Researcher: The target is a VOC family protein from Bacillaceae, possibly one domain of it: MAESLLGNRNINQLAFVVKDIEAANLAFTRLLGIKKAEPFLTGDSSVSKVTFRGVPTESQSKLAFLNTPTVQFELIEPDKNPGTMREFLDEVGEGIHHIAFDVDSIQKRLPIMEKNGYPALQTGEFTSSDGRYVYVDTLDDHKTLVELLEKVRSQE

The starting minibinder is: GMIDEIRELKEEIVEALREIKRLRDDDDDDDDEDSEAISRYFRLSRRLPKLAKNRRIRRLLKMAYYRLAIMILAGASEDEVDAYVESVLSAVRR

Structure prediction before any mutation:
């Protein structure tokens, strides 16, 4: 039995890049029958520390999180700065950008993904929590990107 | 051929990354110069994997621009960068 590259089989999030987050929010909340989530802007680069293809960028996005019992929908409207979301919107259009998984440690998991041919595409830190993320370029094999989510906790 | 094109494009990528490093080390906050160098790097890094004739080579090239960015922005020497580029080209030839 092969070991999991991720160490986790529970999908946390489905994420969509959109041109108009207000329109998308209305469409998804109507579809799901849930309350509209208030969009918020990600932190600037001094706090979020976004890198795209290994180079720091000023990229910011408006985000909305729509929770269901099993998975979170993330709606993403990127700004004009270079980043994976803007690139996707310009090259492909609107659509599913990534699926996300909570991982025990990006420091442990990213080298495993890299060894298997899936390099980091974009990295960043959460401004509202002690957490970090990496978008891994899995597009060729999995037809979407994979996001590794790590919460940095000093809890038991 | 493909190898020659990959070498030329990797040299351009290295050049763009060195300029990004220089501008960020300099206390010059001219956003226009930074933006142009960064835009050039992103355009080149998007083109590099498209030169690949197969999936194995495409994966090598995607790893290459990522590694080059990390190395150069962390201050790797010219010899270290050159050695890495040659190792990538050697792997592509296999």
């Amino acid at each position: 039995m092969a070991e999991s590259l991720l160490g986790n089989r529970n999908i946390n999030q489905l994420a969509f890049v959109v041109k108009d987050i207000e329109a998308a929010n209305l469409a998804f909340t109507r579809l799901l029958g849930i309350k509209k989530a208030e969009p918020f802007l990600t932190g600037d680069s001094s706090v979020s520390k976004v890198t795209f293809r290994g180079v720091p960028t000023e990229s910011q996005s408006k985000l909305a999180f729509l929770n269901t019992p099993t998975v979170q929908f993330e709606l993403i409207e990127p700004d004009k700065n270079p980043g994976t979301m803007r690139e996707f919107l310009d090259e492909v259009g609107e659509g599913i950008h990534h699926i996300a998984f909570d991982v025990d440690s990006i420091q442990k998991r990213l080298p495993i993904m890299e060894k298997n041919g899936y390099p980091a595409l974009q990295t960043g830190e959460f401004t509202s929590s002690d957490g970090r993320y990496v978008y891994v370029d899995t597009l060729d094999d999995h037809k979407t990107l994979v996001e590794l989510l790590e919460k940095v906790r000093s809890q038991e | 051929g493909m190898i020659d094109e990959i070498r030329e494009l990797k040299e351009e990528i290295v050049e763009a990354l060195r300029e990004i490093k220089r501008l960020r080390d300099d206390d010059d906050d001219d956003d226009d110069e930074d933006s142009e160098a960064i835009s050039r790097y992103f355009r080149l890094s998007r083109r590099l994997p498209k030169l690949a004739k197969n999936r194995r080579i495409r994966r090598l090239l995607k790893m290459a621009y990522y590694r080059l960015a990390i190395m150069i922005l962390a201050g790797a020497s010219e010899d270290e960068v050159d050695a890495y580029v040659e190792s990538v080209l050697s792997a592509v030839r296999r």

Modeller: All the structures and effects here are computed predictions, and none has been confirmed by experiment.

Researcher: What does K62I do to the binder?

Modeller: It is predicted to be deleterious. Lys62, on the binder's helix 3, forms salt bridges with the target's Asp137 and Asp140. Isoleucine rests against target Pro119 instead, which apparently does not make up for the lost charge pairing in this background.

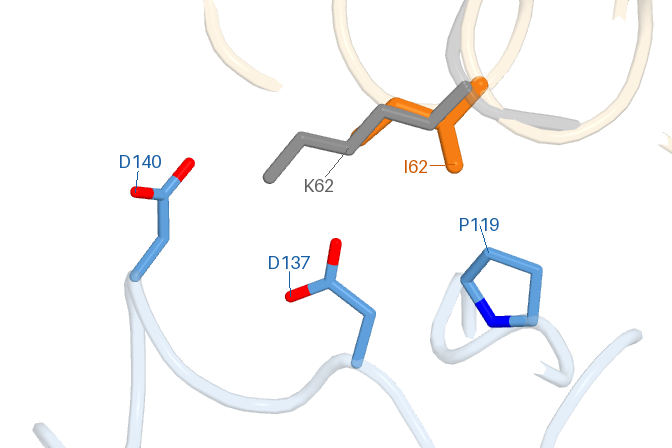
K62I near target Pro119, Asp137 and Asp140, with the old side chain gray, the new one orange and target residues blue. In every panel, a dashed line is a polar contact in that particular model; the description keeps to bonds found in a majority of the models.

Researcher: And K62G, at the same position?

Modeller: That is also less likely to bind, by the model. Glycine has no side chain to reach the target's aspartates and tends to loosen helices. Either could matter, but the variant cannot be placed reliably, so its contacts are unknown.

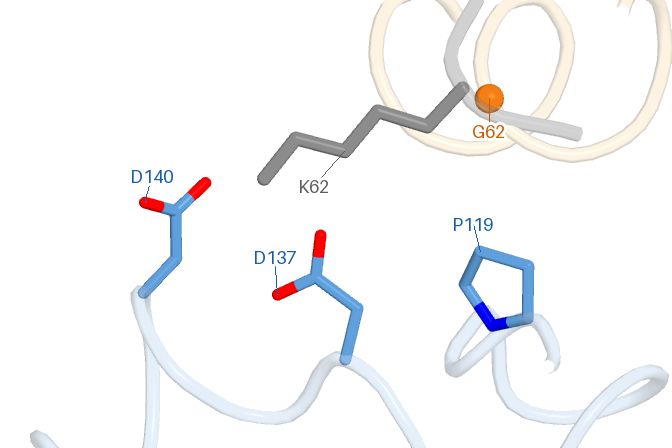
K62G with target Pro119, Asp137 and Asp140.

Researcher: What about Y41I+R59K+I70F+L73Y?

Modeller: The combination is predicted to be strongly deleterious. In the parent sequence, Tyr41 on helix 2 hydrogen-bonds to the backbone of target Arg53. On helix 3, Arg59 pairs with target Asp141, Ile70 grazes target Gly54, and Leu73 meets target Val55. The variant has no dependable binding arrangement, and no single mutation can be blamed.

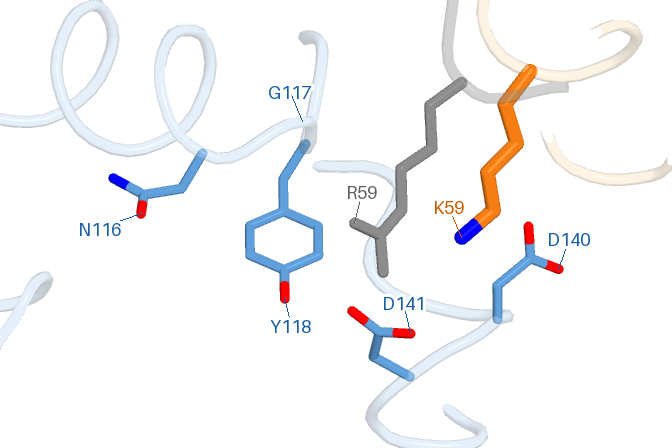
R59K overlaid on the parent's pose, near target Gly117, Tyr118 and Asp141.

Researcher: How does F42K+R55E+Y66L+A69V fare?

Modeller: By the model, it is far less likely to bind. Binder Phe42 normally sits against target Phe52, Val55 and Pro82, binder Arg55 pairs with target Asp141, and binder Tyr66 and Ala69 cover target Gly54. Putting lysine on a nonpolar patch and glutamate beside an aspartate could both hurt, but the variant's placement is too uncertain to say.

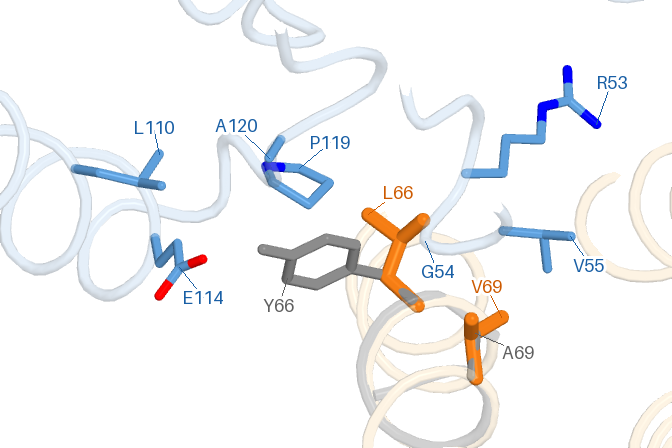
Y66L+A69V overlaid on the parent's pose, near target Gly54, Glu114 and Ala120.

Researcher: What happens with Y41Q+F42L+S45Q+K62M?

Modeller: A strongly deleterious effect is predicted. The binder gives up the rings facing target Phe52, Arg53 and Val55, the serine hydroxyl bonded to that arginine, and the lysine paired with target Asp137 and Asp140. No convincing complex emerges, and the effects cannot be separated. The starting design remains the parent sequence.

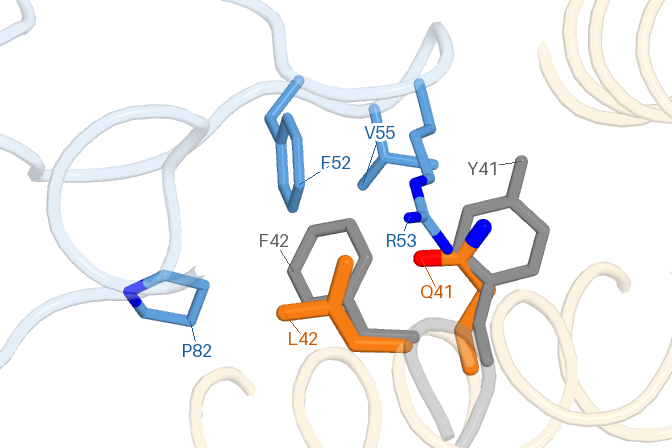
Y41Q+F42L overlaid on the parent's pose, with target Phe52, Arg53, Val55 and Pro82.

Researcher: And Y66N alone?

Modeller: It is predicted to be neutral and is not kept. Binder Tyr66 lies against target Gly54 and Ala120, whereas asparagine touches target Arg53 and hydrogen-bonds to the Ala120 backbone. That may offset losing both the ring and the salt bridge from binder Arg67 to target Glu114.

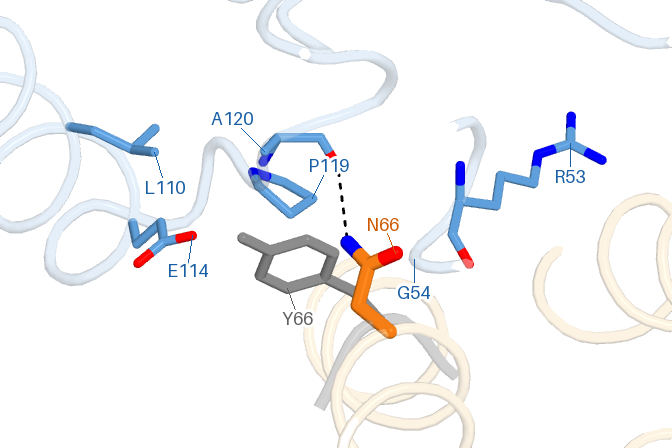
Y66N among target Arg53, Gly54, Glu114 and Ala120.

Researcher: What does F42Y do?

Modeller: This mutation is predicted to be beneficial and enters the parent sequence. Tyrosine keeps the contacts with target Phe52, Val55 and Pro82 and also reaches Arg53. Its ring probably preserves the nonpolar fit while its hydroxyl suits the loop's polar edge. Elsewhere, binder Tyr66 leaves target Gly54 and hydrogen-bonds to target Glu114, which loses its pairing with binder Arg67.

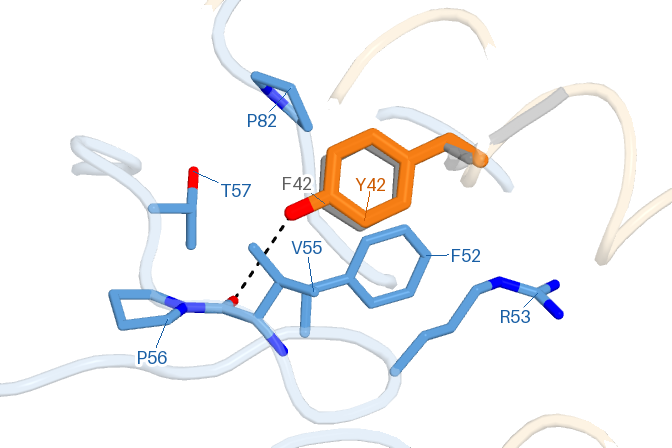
F42Y with target Phe52, Arg53, Val55 and Pro82.

Researcher: How about I38K+R46Y+R55P+K62S?

Modeller: The model finds it more likely to bind, so it becomes the parent sequence. On helix 2, Lys38 retains isoleucine's contact with target Val55 and adds a hydrogen bond to the target's Pro56 backbone. Binder Tyr46 still lies along target Glu87 and Glu91, without arginine's salt bridges. On helix 3, Pro55 drops the pairing with target Asp141, but also a possible repulsion from target Lys143. Binder Ser62 trades the aspartate salt bridges for contact with target Pro119.

Replacing Lys62 is therefore tolerable in this company, though no one mutation can take the credit.

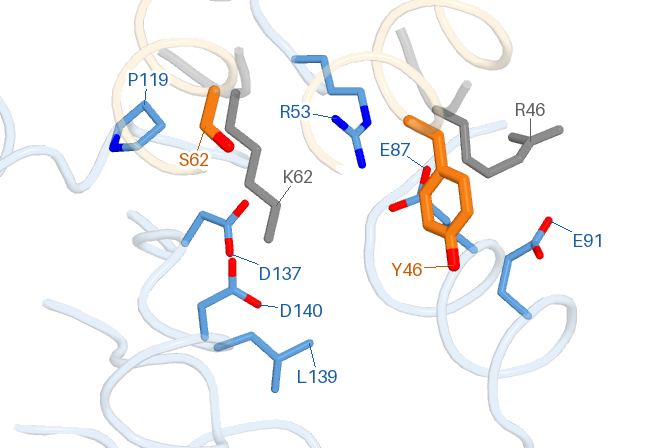
R46Y+K62S with target Glu87, Glu91, Pro119, Asp137 and Asp140.

Researcher: What is the effect of D79E?

Modeller: Neutral, according to the prediction, so the parent sequence stands. Position 79 is on the binder's helix 4, where neither acidic side chain keeps in touch with the target.

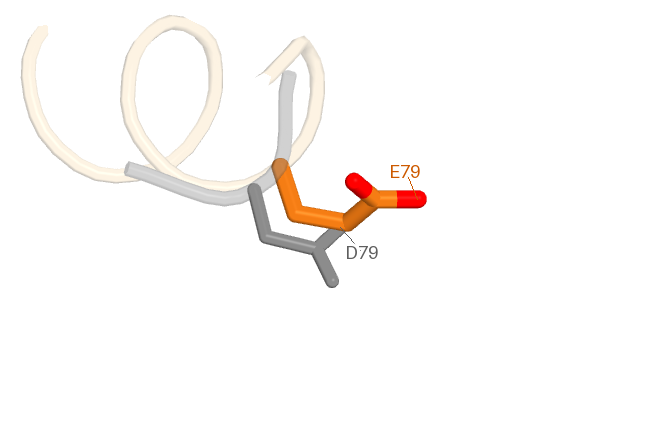
D79E, with no target residue close enough to draw.

Researcher: And L73V?

Modeller: It is predicted to be strongly deleterious. Binder Leu73 only brushes target Gly54 and Val55, and valine brushes just Gly54. Farther away, binder Lys38 loses its hydrogen bond to target Pro56. A shorter side chain branching close to the backbone may shift how the helices sit.

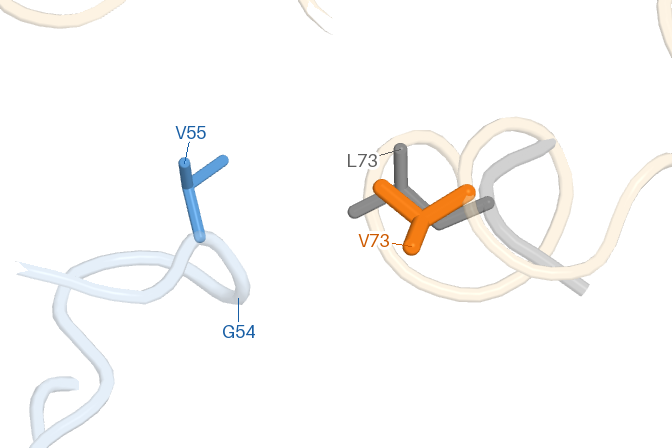
L73V beside target Gly54 and Val55.

Researcher: What about A69I?

Modeller: Binding becomes much less likely in the model. Ala69, on the binder's helix 3, just skims target Arg53 and Gly54. Isoleucine presses against them, while binder Arg59 loses contact with target Tyr118. The added bulk may prop the helix away from its other partners.

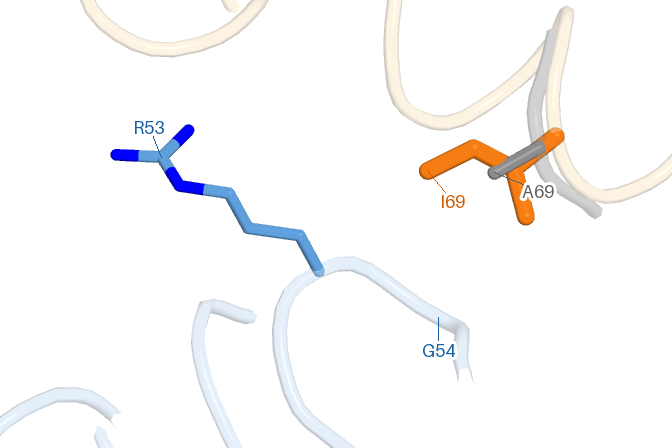
A69I beside target Arg53 and Gly54.

Researcher: How does R59A compare?

Modeller: The prediction is deleterious. Binder Arg59 stretches along target Gly117 and Tyr118 and forms a salt bridge with Asp141, while alanine keeps only the Gly117 contact. Other contacts rearrange, with gains at target Arg53 and Gly54, but these seem not to replace arginine's reach and charge.

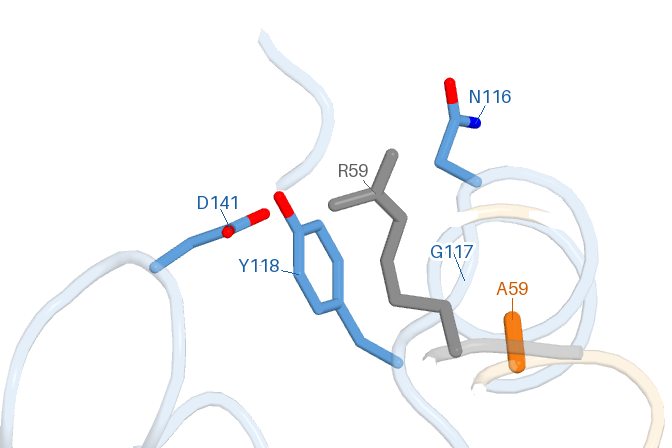
R59A with target Gly117, Tyr118 and Asp141.

Researcher: What happens with L73I?

Modeller: It is far less likely to bind, by the model. Like valine, isoleucine loses the light touch on target Val55, and binder Lys38 again loses its bond to target Pro56. Isoleucine is as large as leucine, so shape looks like the shared problem: both replacements branch at the beta carbon, which helices accommodate less well.

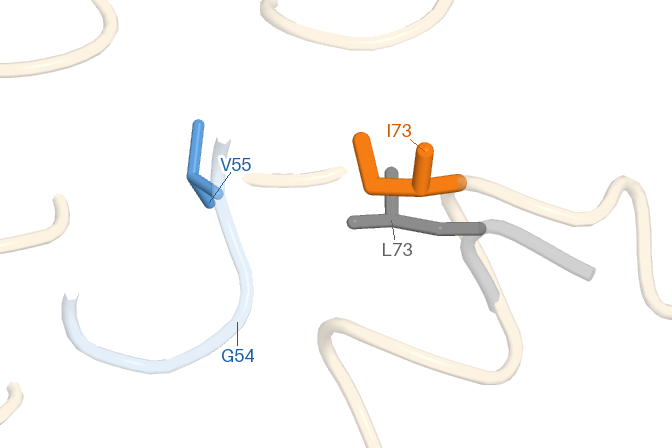
L73I beside target Gly54 and Val55.

Researcher: And S35K?

Modeller: It is predicted to be beneficial and joins the parent sequence. Neither serine nor lysine at this helix 2 position holds a lasting contact with the target, so the contacts do not explain the gain.

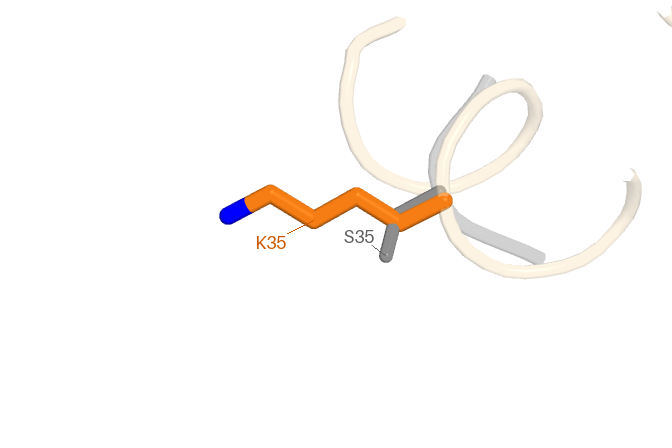
S35K, with no target residue close enough to draw.

Researcher: What does R18T do?

Modeller: The model rates it neutral, and it is not carried forward. Neither residue engages the target steadily from this spot on helix 1. Binder Arg59 loses some packing against target Asp141, at no evident cost.

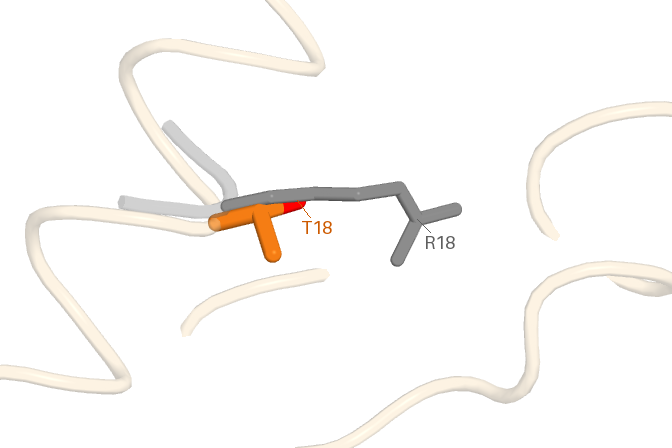
R18T, with no target residue close enough to draw.

Researcher: How does I20T+Y42F+Y46K+A74G fare?

Modeller: Together they are predicted to be strongly deleterious. In the parent sequence, Tyr42 now hydrogen-bonds to the backbone of target Val55, and phenylalanine loses that bond and the contact with target Arg53. Binder Lys46 gains a salt bridge to target Glu91, Thr20 grazes target Val55 as isoleucine does, and position 74 still has no firm contact. Undoing F42Y plausibly contributes, though glycine might also weaken helix 3.

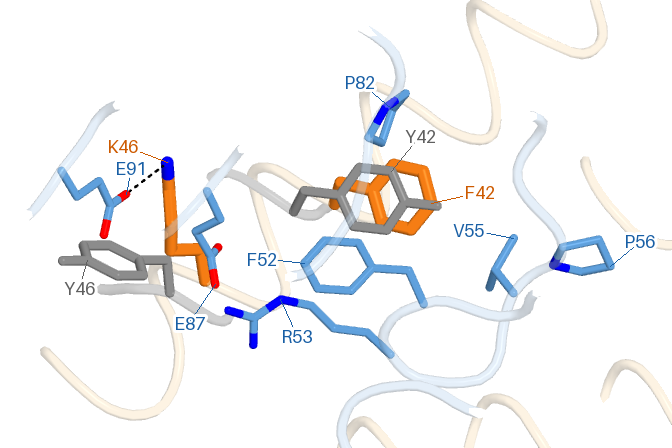
Y42F+Y46K with target Arg53, Val55, Glu87 and Glu91.

Researcher: What about I20M+Y41M+P55A+Y65N?

Modeller: That variant is much less likely to bind, by the model. Binder Tyr41 and Tyr65 both lean on target Arg53 and hydrogen-bond to it. Met41 keeps only target Val55, and Asn65 has no stable partner on the target. Binder Met20 meets Val55 more fully, while Ala55, like proline, hardly reaches target Asp141. The weakened hold on Arg53 is a plausible cause, though it is not isolated.

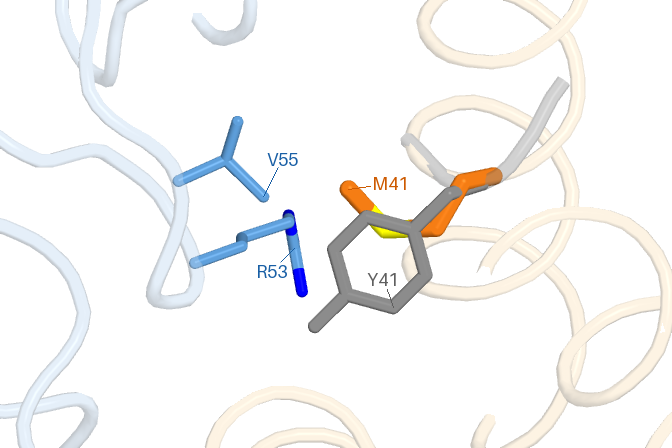
Y41M beside target Arg53 and Val55.

Researcher: Which design is best overall?

Modeller: The one carrying S35K+I38K+F42Y+R46Y+R55P+K62S. Its interface is confidently predicted, and the model finds it far more likely to bind than the starting design: GMIDEIRELKEEIVEALREIKRLRDDDDDDDDEDKEAKSRYYRLSYRLPKLAKNPRIRRLLSMAYYRLAIMILAGASEDEVDAYVESVLSAVRR

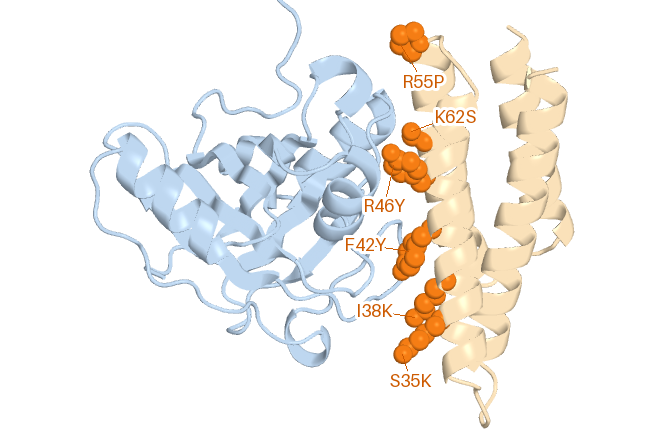
The final complex, with the target pale blue, the binder pale orange and side chains that differ from the start as orange spheres.

Researcher: What does this target want from a binder?

Modeller: The predictions favor tyrosines at binder positions 41, 42 and 65, offering rings and hydrogen bonds to the target loop around Arg53 and Val55. Only Tyr42 is supported by a mutation made alone. Binder Lys38 reaches that loop's backbone, and Tyr46 lies over target Glu87 and Glu91.

On helix 3, they favor a long, positive side chain at 59, facing target Asp141. Binder Arg58 and Arg67 likewise pair with target Asp140 and Glu114, while binder Ser62, Met63 and Tyr66 cover target Pro119. Position 66 tolerates asparagine in the starting design, and binder Lys35 is favored for reasons that remain unclear.

Near target Gly54, the predictions prefer a small alanine at binder position 69 and leucine at 73. They argue against beta-branched replacements at those sites, against stripping the aromatics around the target loop, and against swapping the starting Lys62 for isoleucine or glycine on its own.